The target is a bacterial malonate decarboxylase acyl carrier protein: METLNFKYAATKKISNRAHVGVVGSGDLEVLMEPSNDNFATVVIRTRFDGYKEIWKNILDEFFSTNAVAASFEINDFGATPGMVSMRLFQALEVSENE

The starting binder is an antibody Fv: VH: QVQLQESGPGLVKPSETLSLTCTVSGGWLDSPFSDWGWIRQPPGKGLEWIGSIDHSGSTSYNPSLKSRVTISVDTSKNQFSLKMNSMTAADTAVYYCARIIVSRGKNGKGRRDAYFAYWGQGTLVTVSS VL: QSALTQPPSVSGAPGQRVAISCTGSSATISSKNKVHWYQQLPRTAPKLLIYGGKNRASGVPDRFSGSQSGTSASLVITGLQPEDEADYFCQSVDSSTDSLVFGTGTKVTVL

In silico complex, binder last:
Amino acid sequence: METLNFKYAATKKISNRAHVGVVGSGDLEVLMEPSNDNFATVVIRTRFDGYKEIWKNILDEFFSTNAVAASFEINDFGATPGMVSMRLFQALEVSENE
Amino acid sequence: QVQLQESGPGLVKPSETLSLTCTVSGGWLDSPFSDWGWIRQPPGKGLEWIGSIDHSGSTSYNPSLKSRVTISVDTSKNQFSLKMNSMTAADTAVYYCARIIVSRGKNGKGRRDAYFAYWGQGTLVTVSS
Amino acid sequence: QSALTQPPSVSGAPGQRVAISCTGSSATISSKNKVHWYQQLPRTAPKLLIYGGKNRASGVPDRFSGSQSGTSASLVITGLQPEDEADYFCQSVDSSTDSLVFGTGTKVTVL
Repeated sequence: METLNFKYAATKKISNRAHVGVVGSGDLEVLMEPSNDNFATVVIRTRFDGYKEIWKNILDEFFSTNAVAASFEINDFGATPGMVSMRLFQALEVSENE
Repeated sequence: QVQLQESGPGLVKPSETLSLTCTVSGGWLDSPFSDWGWIRQPPGKGLEWIGSIDHSGSTSYNPSLKSRVTISVDTSKNQFSLKMNSMTAADTAVYYCARIIVSRGKNGKGRRDAYFAYWGQGTLVTVSS
Repeated sequence: QSALTQPPSVSGAPGQRVAISCTGSSATISSKNKVHWYQQLPRTAPKLLIYGGKNRASGVPDRFSGSQSGTSASLVITGLQPEDEADYFCQSVDSSTDSLVFGTGTKVTVL
């Protein structure tokens, strides 16, 4: 079990919180809250150790085109990289559609 | 998925203290997005929030119950607990523990937004002689 | 007093639309005080249905929708199914007491 922290510069504001996914086998929960600072902060709680570089690669790619100012909590029970990306985009859509 | 399980006695005598524990599996008690709370429901009636505790150990209580309620956390056991003093027949209810997803305003100024995302199965507590 | 008020019951035939109101005050329902909804099937724990006024929780069918305006909120069920027969509760934060408050509850009956 591992907790990882990442931080990205971000300028785009969002208006709504998002809560997507579930903490269950092969999936993840993404909690997303608007931030007033110029950062995206990400806390990842995962049941599996040693995957920091994979997480970093997914997040670097996501935030290179989606630099929103928000706090993220990710609770992971073994999601694939594809599932992680899908839940991040789903959270973004929820955060922007109000 | 996050699972919550209530444990404790199902029968409490009038004037005694109720003590319930909630064991959390698949979740992390130290999350700043989460409070951990207790709710009760008298048979055939509505839901009443009792109180909650955040990751730092700070508590919030229903004003109508505050004088007799204590909520605590034991992160080493991944558990949080409810004590309610001076039980009466009116306190007979199903007691639920829950994970509460919270939005906290920066520096504590805005309105909080909070909802009960995950619930335990509930445990009936009967107050009777 | 800053209670969230719901009708005690509503009913509909299978396939019909039902709506459940949740009426509060500026302290309990506003653009910042979002309304959340729970379904409680008989003899079970409540389950989160809608959060943040309109967002469906994971696994909730799209026939459930939430909205809010002013000091009121609404849960709408379209295409009513027999398994939708349950109690439904709204909930928000009461900013005047810093308390989590539930609505009075609505029993949905499928005819």

The site lies mostly on the target's strands and mixes nonpolar residues (V23, L31, F77) with acids (E29, E33, E73), arginines (R17, R45) and H19. In CDR-H1, VH W28 lies against target M1, R45, N75 and F77, while VH F33 covers the area around target L31. In CDR-H3, VH R99 pairs with target E29 and E73. VH I101, VH Y115 and VL Y51 gather around target H19.

Numbering is sequential along each chain, and binder residues are marked VH or VL. All structures and changes in binding described here come from computation, not from laboratory measurement. Each variant is made from and compared with the current lead, initially the starting Fv.

VH S103M, in CDR-H3, is predicted to destabilize the complex. The serine donates a hydrogen bond to target E33, which methionine cannot do, and the longer side chain may also be hard to accommodate. The variant cannot be placed reliably on the target, so either explanation is an inference.

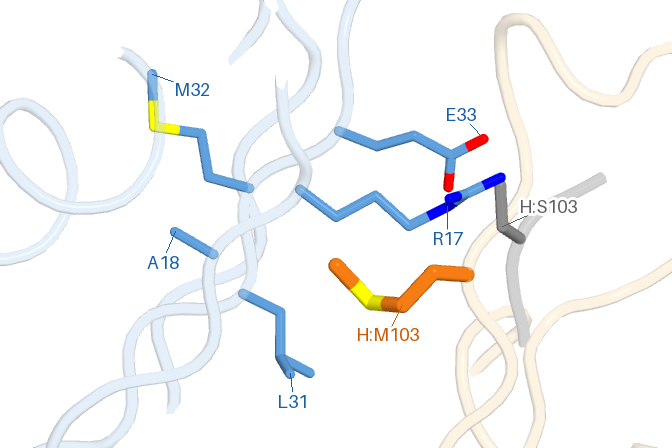
VH S103M is shown with the old side chain in gray, the new one in orange, and target residues including R17, L31 and E33 in blue. These views use one predicted model apiece and draw its polar contacts as dashes; only those that persist from model to model count as bonds in the text.

VH G26Y, in CDR-H1, is predicted to stabilize the complex greatly. Glycine only grazes target V23 and F77. Tyrosine rests against target M1, V23, R45, N75 and F77 and hydrogen-bonds to the backbone of target R45 and D76. Nearby, VH W28 gives up target M1, R45 and N75, while VH G27 and VH Y118 gain hydrogen bonds. The ring probably fills underused space, with its hydroxyl anchoring it to the target's main chain. This variant becomes the current lead.

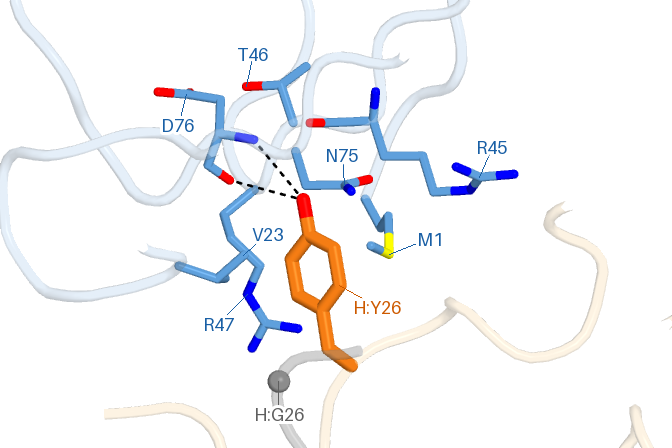
VH G26Y is shown among target M1, V23, R45, N75 and D76.

For VH F33I/Y115L, the prediction is a much less stable complex. In the lead, VH F33 spreads over target L31, E33 and S71 through E73, and VH Y115 both touches and hydrogen-bonds to target H19. The replacements remain hydrophobic but lack the flat rings and the hydroxyl, which suggests that nonpolar character alone is insufficient. No dependable binding geometry emerges, and the effects of the two substitutions cannot be separated.

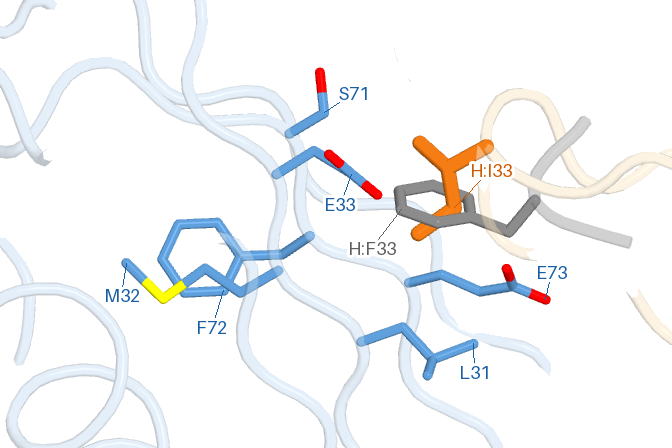
VH F33I is shown against target L31, E33, S71, F72 and E73.

The framework substitution VL Y51P is predicted to destabilize the complex severely. The tyrosine leans on target H19 and hydrogen-bonds to its backbone. Proline offers neither an aromatic face nor a donor and could distort the approach to CDR-L2, although the modelled arrangement is too uncertain to show this.

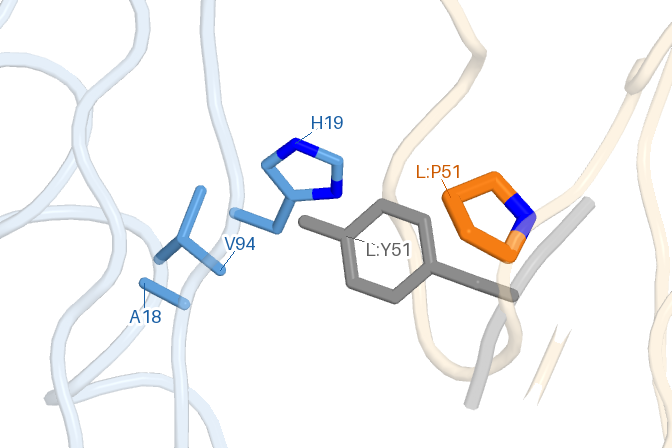
VL Y51P is shown beside target A18, H19 and V94.

With VH R99G, in CDR-H3, predicted stability falls sharply. The salt bridges to target E29 and E73 disappear, and glycine makes no lasting contact in their place. VH Y26 also loses its hold on target V23 and R45. The arginine may therefore both offset the acidic patch and help seat CDR-H1.

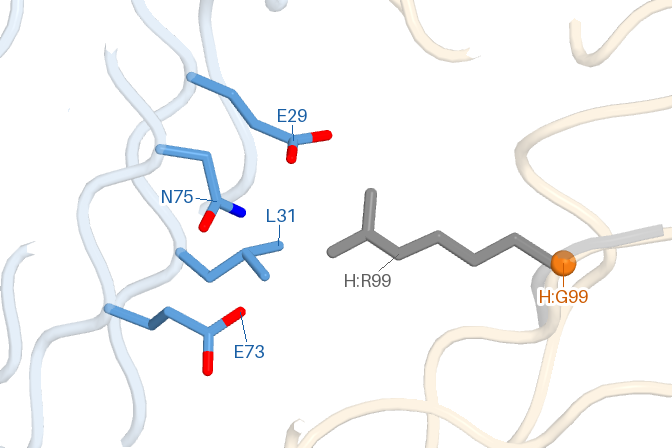
VH R99G is shown facing target E29, L31, E73 and N75.

VH P32K/VL Y51H is predicted to stabilize the complex. In CDR-H1, the lysine only brushes target E73, as the proline did. VL H51 stays against target H19 but loses the tyrosine's backbone hydrogen bond, suggesting that a ring matters more here than that bond. Elsewhere, VH F33 releases target F72 and VL K54 loses a hydrogen bond to the backbone of target E98. These contacts do not explain the gain, and neither substitution can be credited alone. Both pass into the current lead.

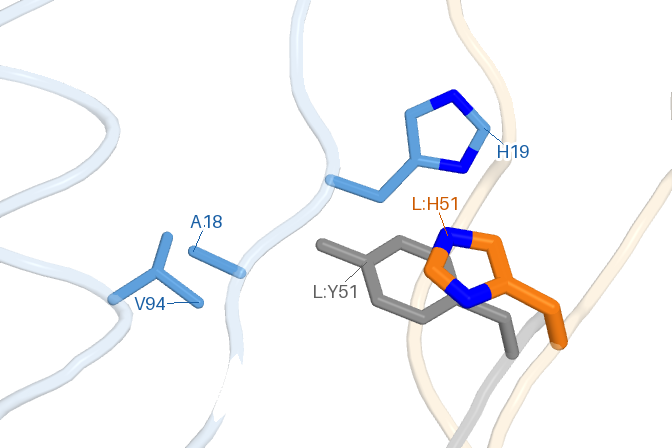
VL Y51H is shown next to target A18, H19 and V94.

VH Y26Q brings a large predicted destabilization. Of the tyrosine's broad footprint, glutamine retains only target M1, and a hydrogen bond gained between VH Y118 and target E29 does not make up the difference. A flexible amide seems a poor substitute for the rigid ring.

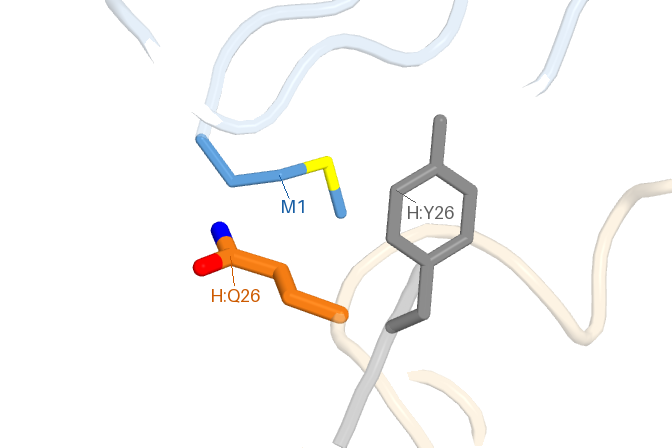
VH Y26Q is shown near target M1, with the old binder superimposed on the new pose.

VH D113L, in CDR-H3, is predicted to make the complex more stable. The aspartate forms a salt bridge with target R17 in the starting Fv but scarcely reaches it in the current lead. Leucine packs against that arginine, plausibly using the nonpolar stretch of its side chain. VH Y115 also settles against target R17, and VL K54 regains its bond to the backbone of target E98. The substitution joins the current lead.

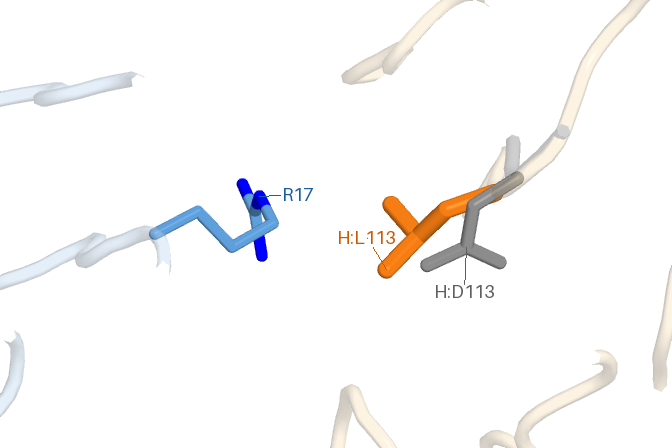
VH D113L is shown with target R17.

VL N55Q, in CDR-L2, lowers the predicted stability of the complex. Asparagine has no persistent partner on the target, and the slightly longer glutamine merely skims target R17, H19 and V94. Such marginal contacts leave the loss unexplained.

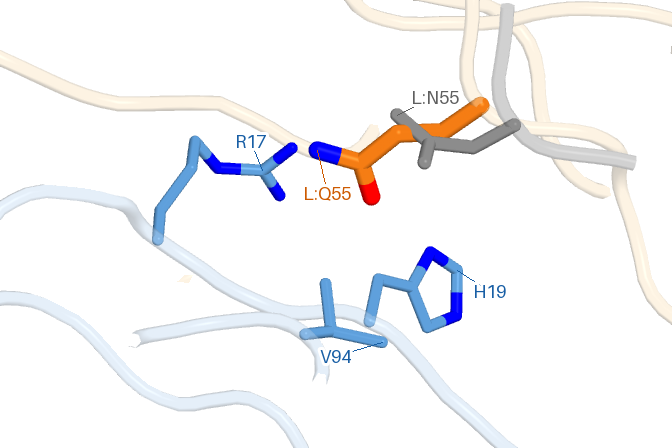
VL N55Q is shown near target R17, H19 and V94.

VH Y26G/L113Q is predicted to destabilize the complex greatly. Glycine gives up all of the tyrosine's packing and hydrogen bonds, while glutamine hardly meets target R17. A new salt bridge from VL K54 to target E98 does not rescue the variant. Each substitution removes a side chain that was favorable when introduced alone, so both may contribute, in unknown proportions.

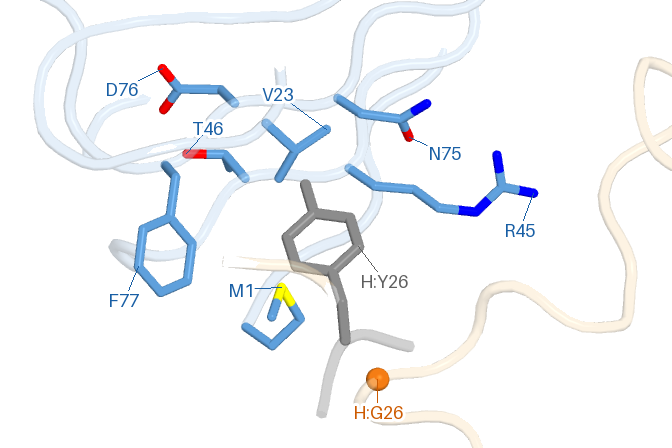
VH Y26G is shown among target M1, V23, R45, N75, D76 and F77.

VH R104L/VL G53S leaves predicted stability about the same, and the lead is retained. In CDR-H3, the arginine has no regular contact, whereas leucine lies against target E33 and bonds to it through the backbone. However, VH S103 loses its own bond to that glutamate and VH Y115 stops packing against target R17, so gains and losses may cancel. VL position 53, in CDR-L2, engages the target with neither side chain.

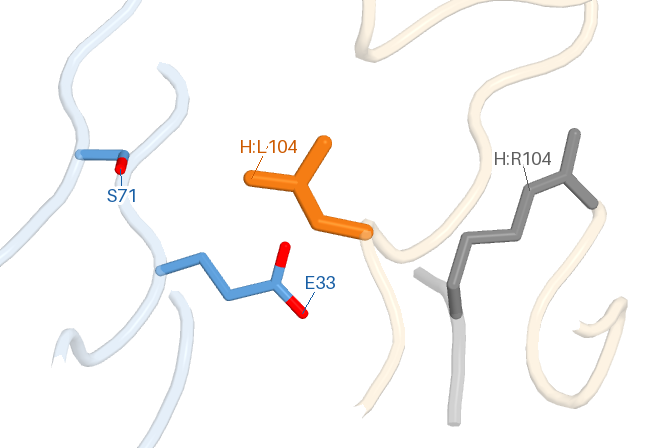
VH R104L is shown beside target E33 and S71.

VH R99M is predicted to destabilize the complex strongly. Methionine has much of arginine's length but no charge with which to pair with target E29 and E73, and the variant finds no trustworthy placement. Together with the glycine result, this points to a need for positive charge and hydrogen-bond donors beyond simple bulk.

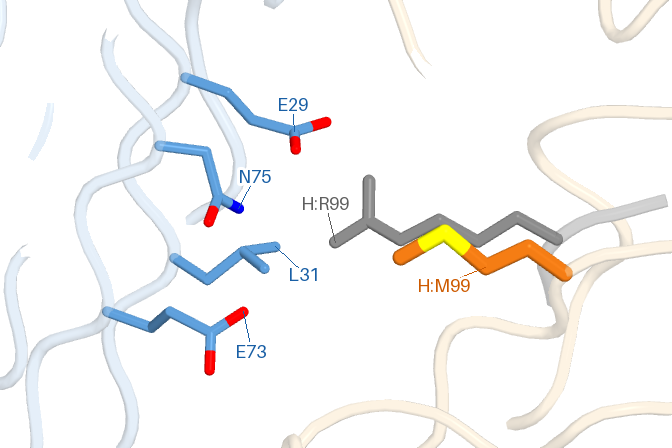
VH R99M is shown opposite target E29, L31, E73 and N75.

For VH R104L/VL N55Q, the prediction is essentially unchanged stability, and neither substitution is kept. The leucine again engages target E33 as VH S103 lets go of it. The glutamine now hydrogen-bonds to the backbone of target R17. Since VL N55Q is unfavorable alone, its effect appears to depend on its surroundings.

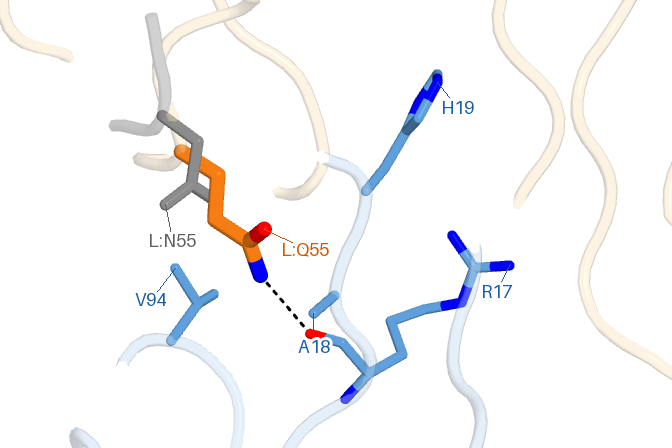
VL N55Q is shown alongside target R17, A18, H19 and V94.

VH W28H, in CDR-H1, causes a steep drop in predicted stability. Tryptophan covers target V23 and N75, but the smaller histidine lies against target R45 instead. VH Y26 loses its packing and hydrogen bond there, and VH V2 parts from target F77. The large indole probably helps hold its neighbors in position.

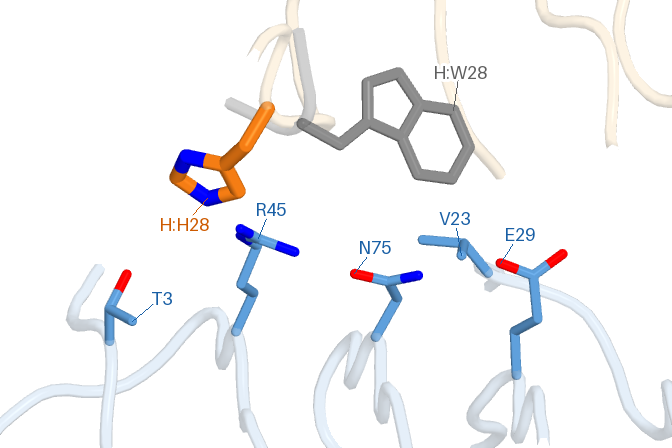
VH W28H is shown with target V23, E29, R45 and N75.

With VH Y26N, the complex is predicted to be far less stable. Asparagine makes only glancing contact with target M1, and VH V2 again loses target F77. Like glutamine, it seems unable to fill the space that tyrosine occupies.

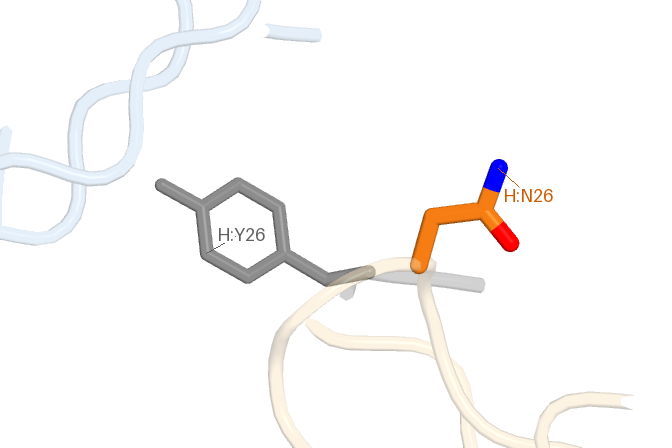
VH Y26N is shown with the old binder superimposed on the new pose and no target residue near enough to draw.

VH Y26R/W28Y is predicted to destabilize the complex severely. Arginine keeps only target F77, and the new tyrosine lies against target M1 and R45 instead of V23 and N75. VH Y118 also loses its contacts with target V22 and V23. The separate effects are unknown, but a tyrosine two places along apparently cannot stand in for VH Y26 in this combination.

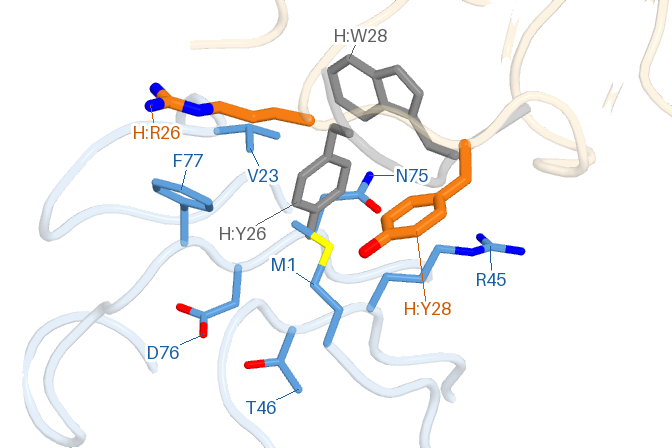
VH Y26R/W28Y is shown among target M1, V23, R45, N75, D76 and F77.

The best design overall carries VH G26Y/P32K/D113L and VL Y51H. Its interface is modelled with confidence, and its complex is predicted to be far more stable than that of the starting Fv.

Its sequence is: VH: QVQLQESGPGLVKPSETLSLTCTVSYGWLDSKFSDWGWIRQPPGKGLEWIGSIDHSGSTSYNPSLKSRVTISVDTSKNQFSLKMNSMTAADTAVYYCARIIVSRGKNGKGRRLAYFAYWGQGTLVTVSS VL: QSALTQPPSVSGAPGQRVAISCTGSSATISSKNKVHWYQQLPRTAPKLLIHGGKNRASGVPDRFSGSQSGTSASLVITGLQPEDEADYFCQSVDSSTDSLVFGTGTKVTVL

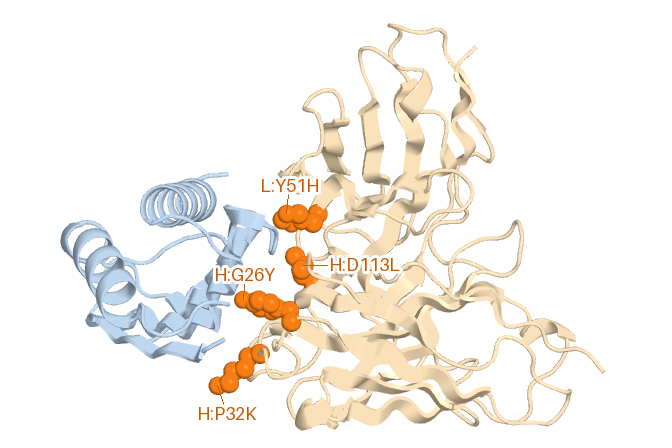
The whole final complex is shown with the target in pale blue, the binder in pale orange, and side chains that differ from the start as orange spheres.

Against this target, the predictions favor tyrosine at VH 26, covering the surface around target V23 and F77 and bonding to the backbone of target R45 and D76, with tryptophan beside it at VH 28. They favor arginine at VH 99 for target E29 and E73, leucine at VH 113 against target R17, and serine over methionine at VH 103 near target E33. Aromatic rings appear to suit the rest of the site: VH F33 over target L31, and VH Y115 with histidine or tyrosine at VL 51 around target H19. The evidence for VH F33 and VH Y115 comes from a joint substitution, and the gain with VL H51 is seen only together with VH P32K.

The changes to avoid, by the same predictions, are glycine or an amide at VH 26, histidine at VH 28, an uncharged residue at VH 99, proline at VL 51, VL N55Q on its own, and replacing the rings at VH 33 and VH 115 together with aliphatic side chains.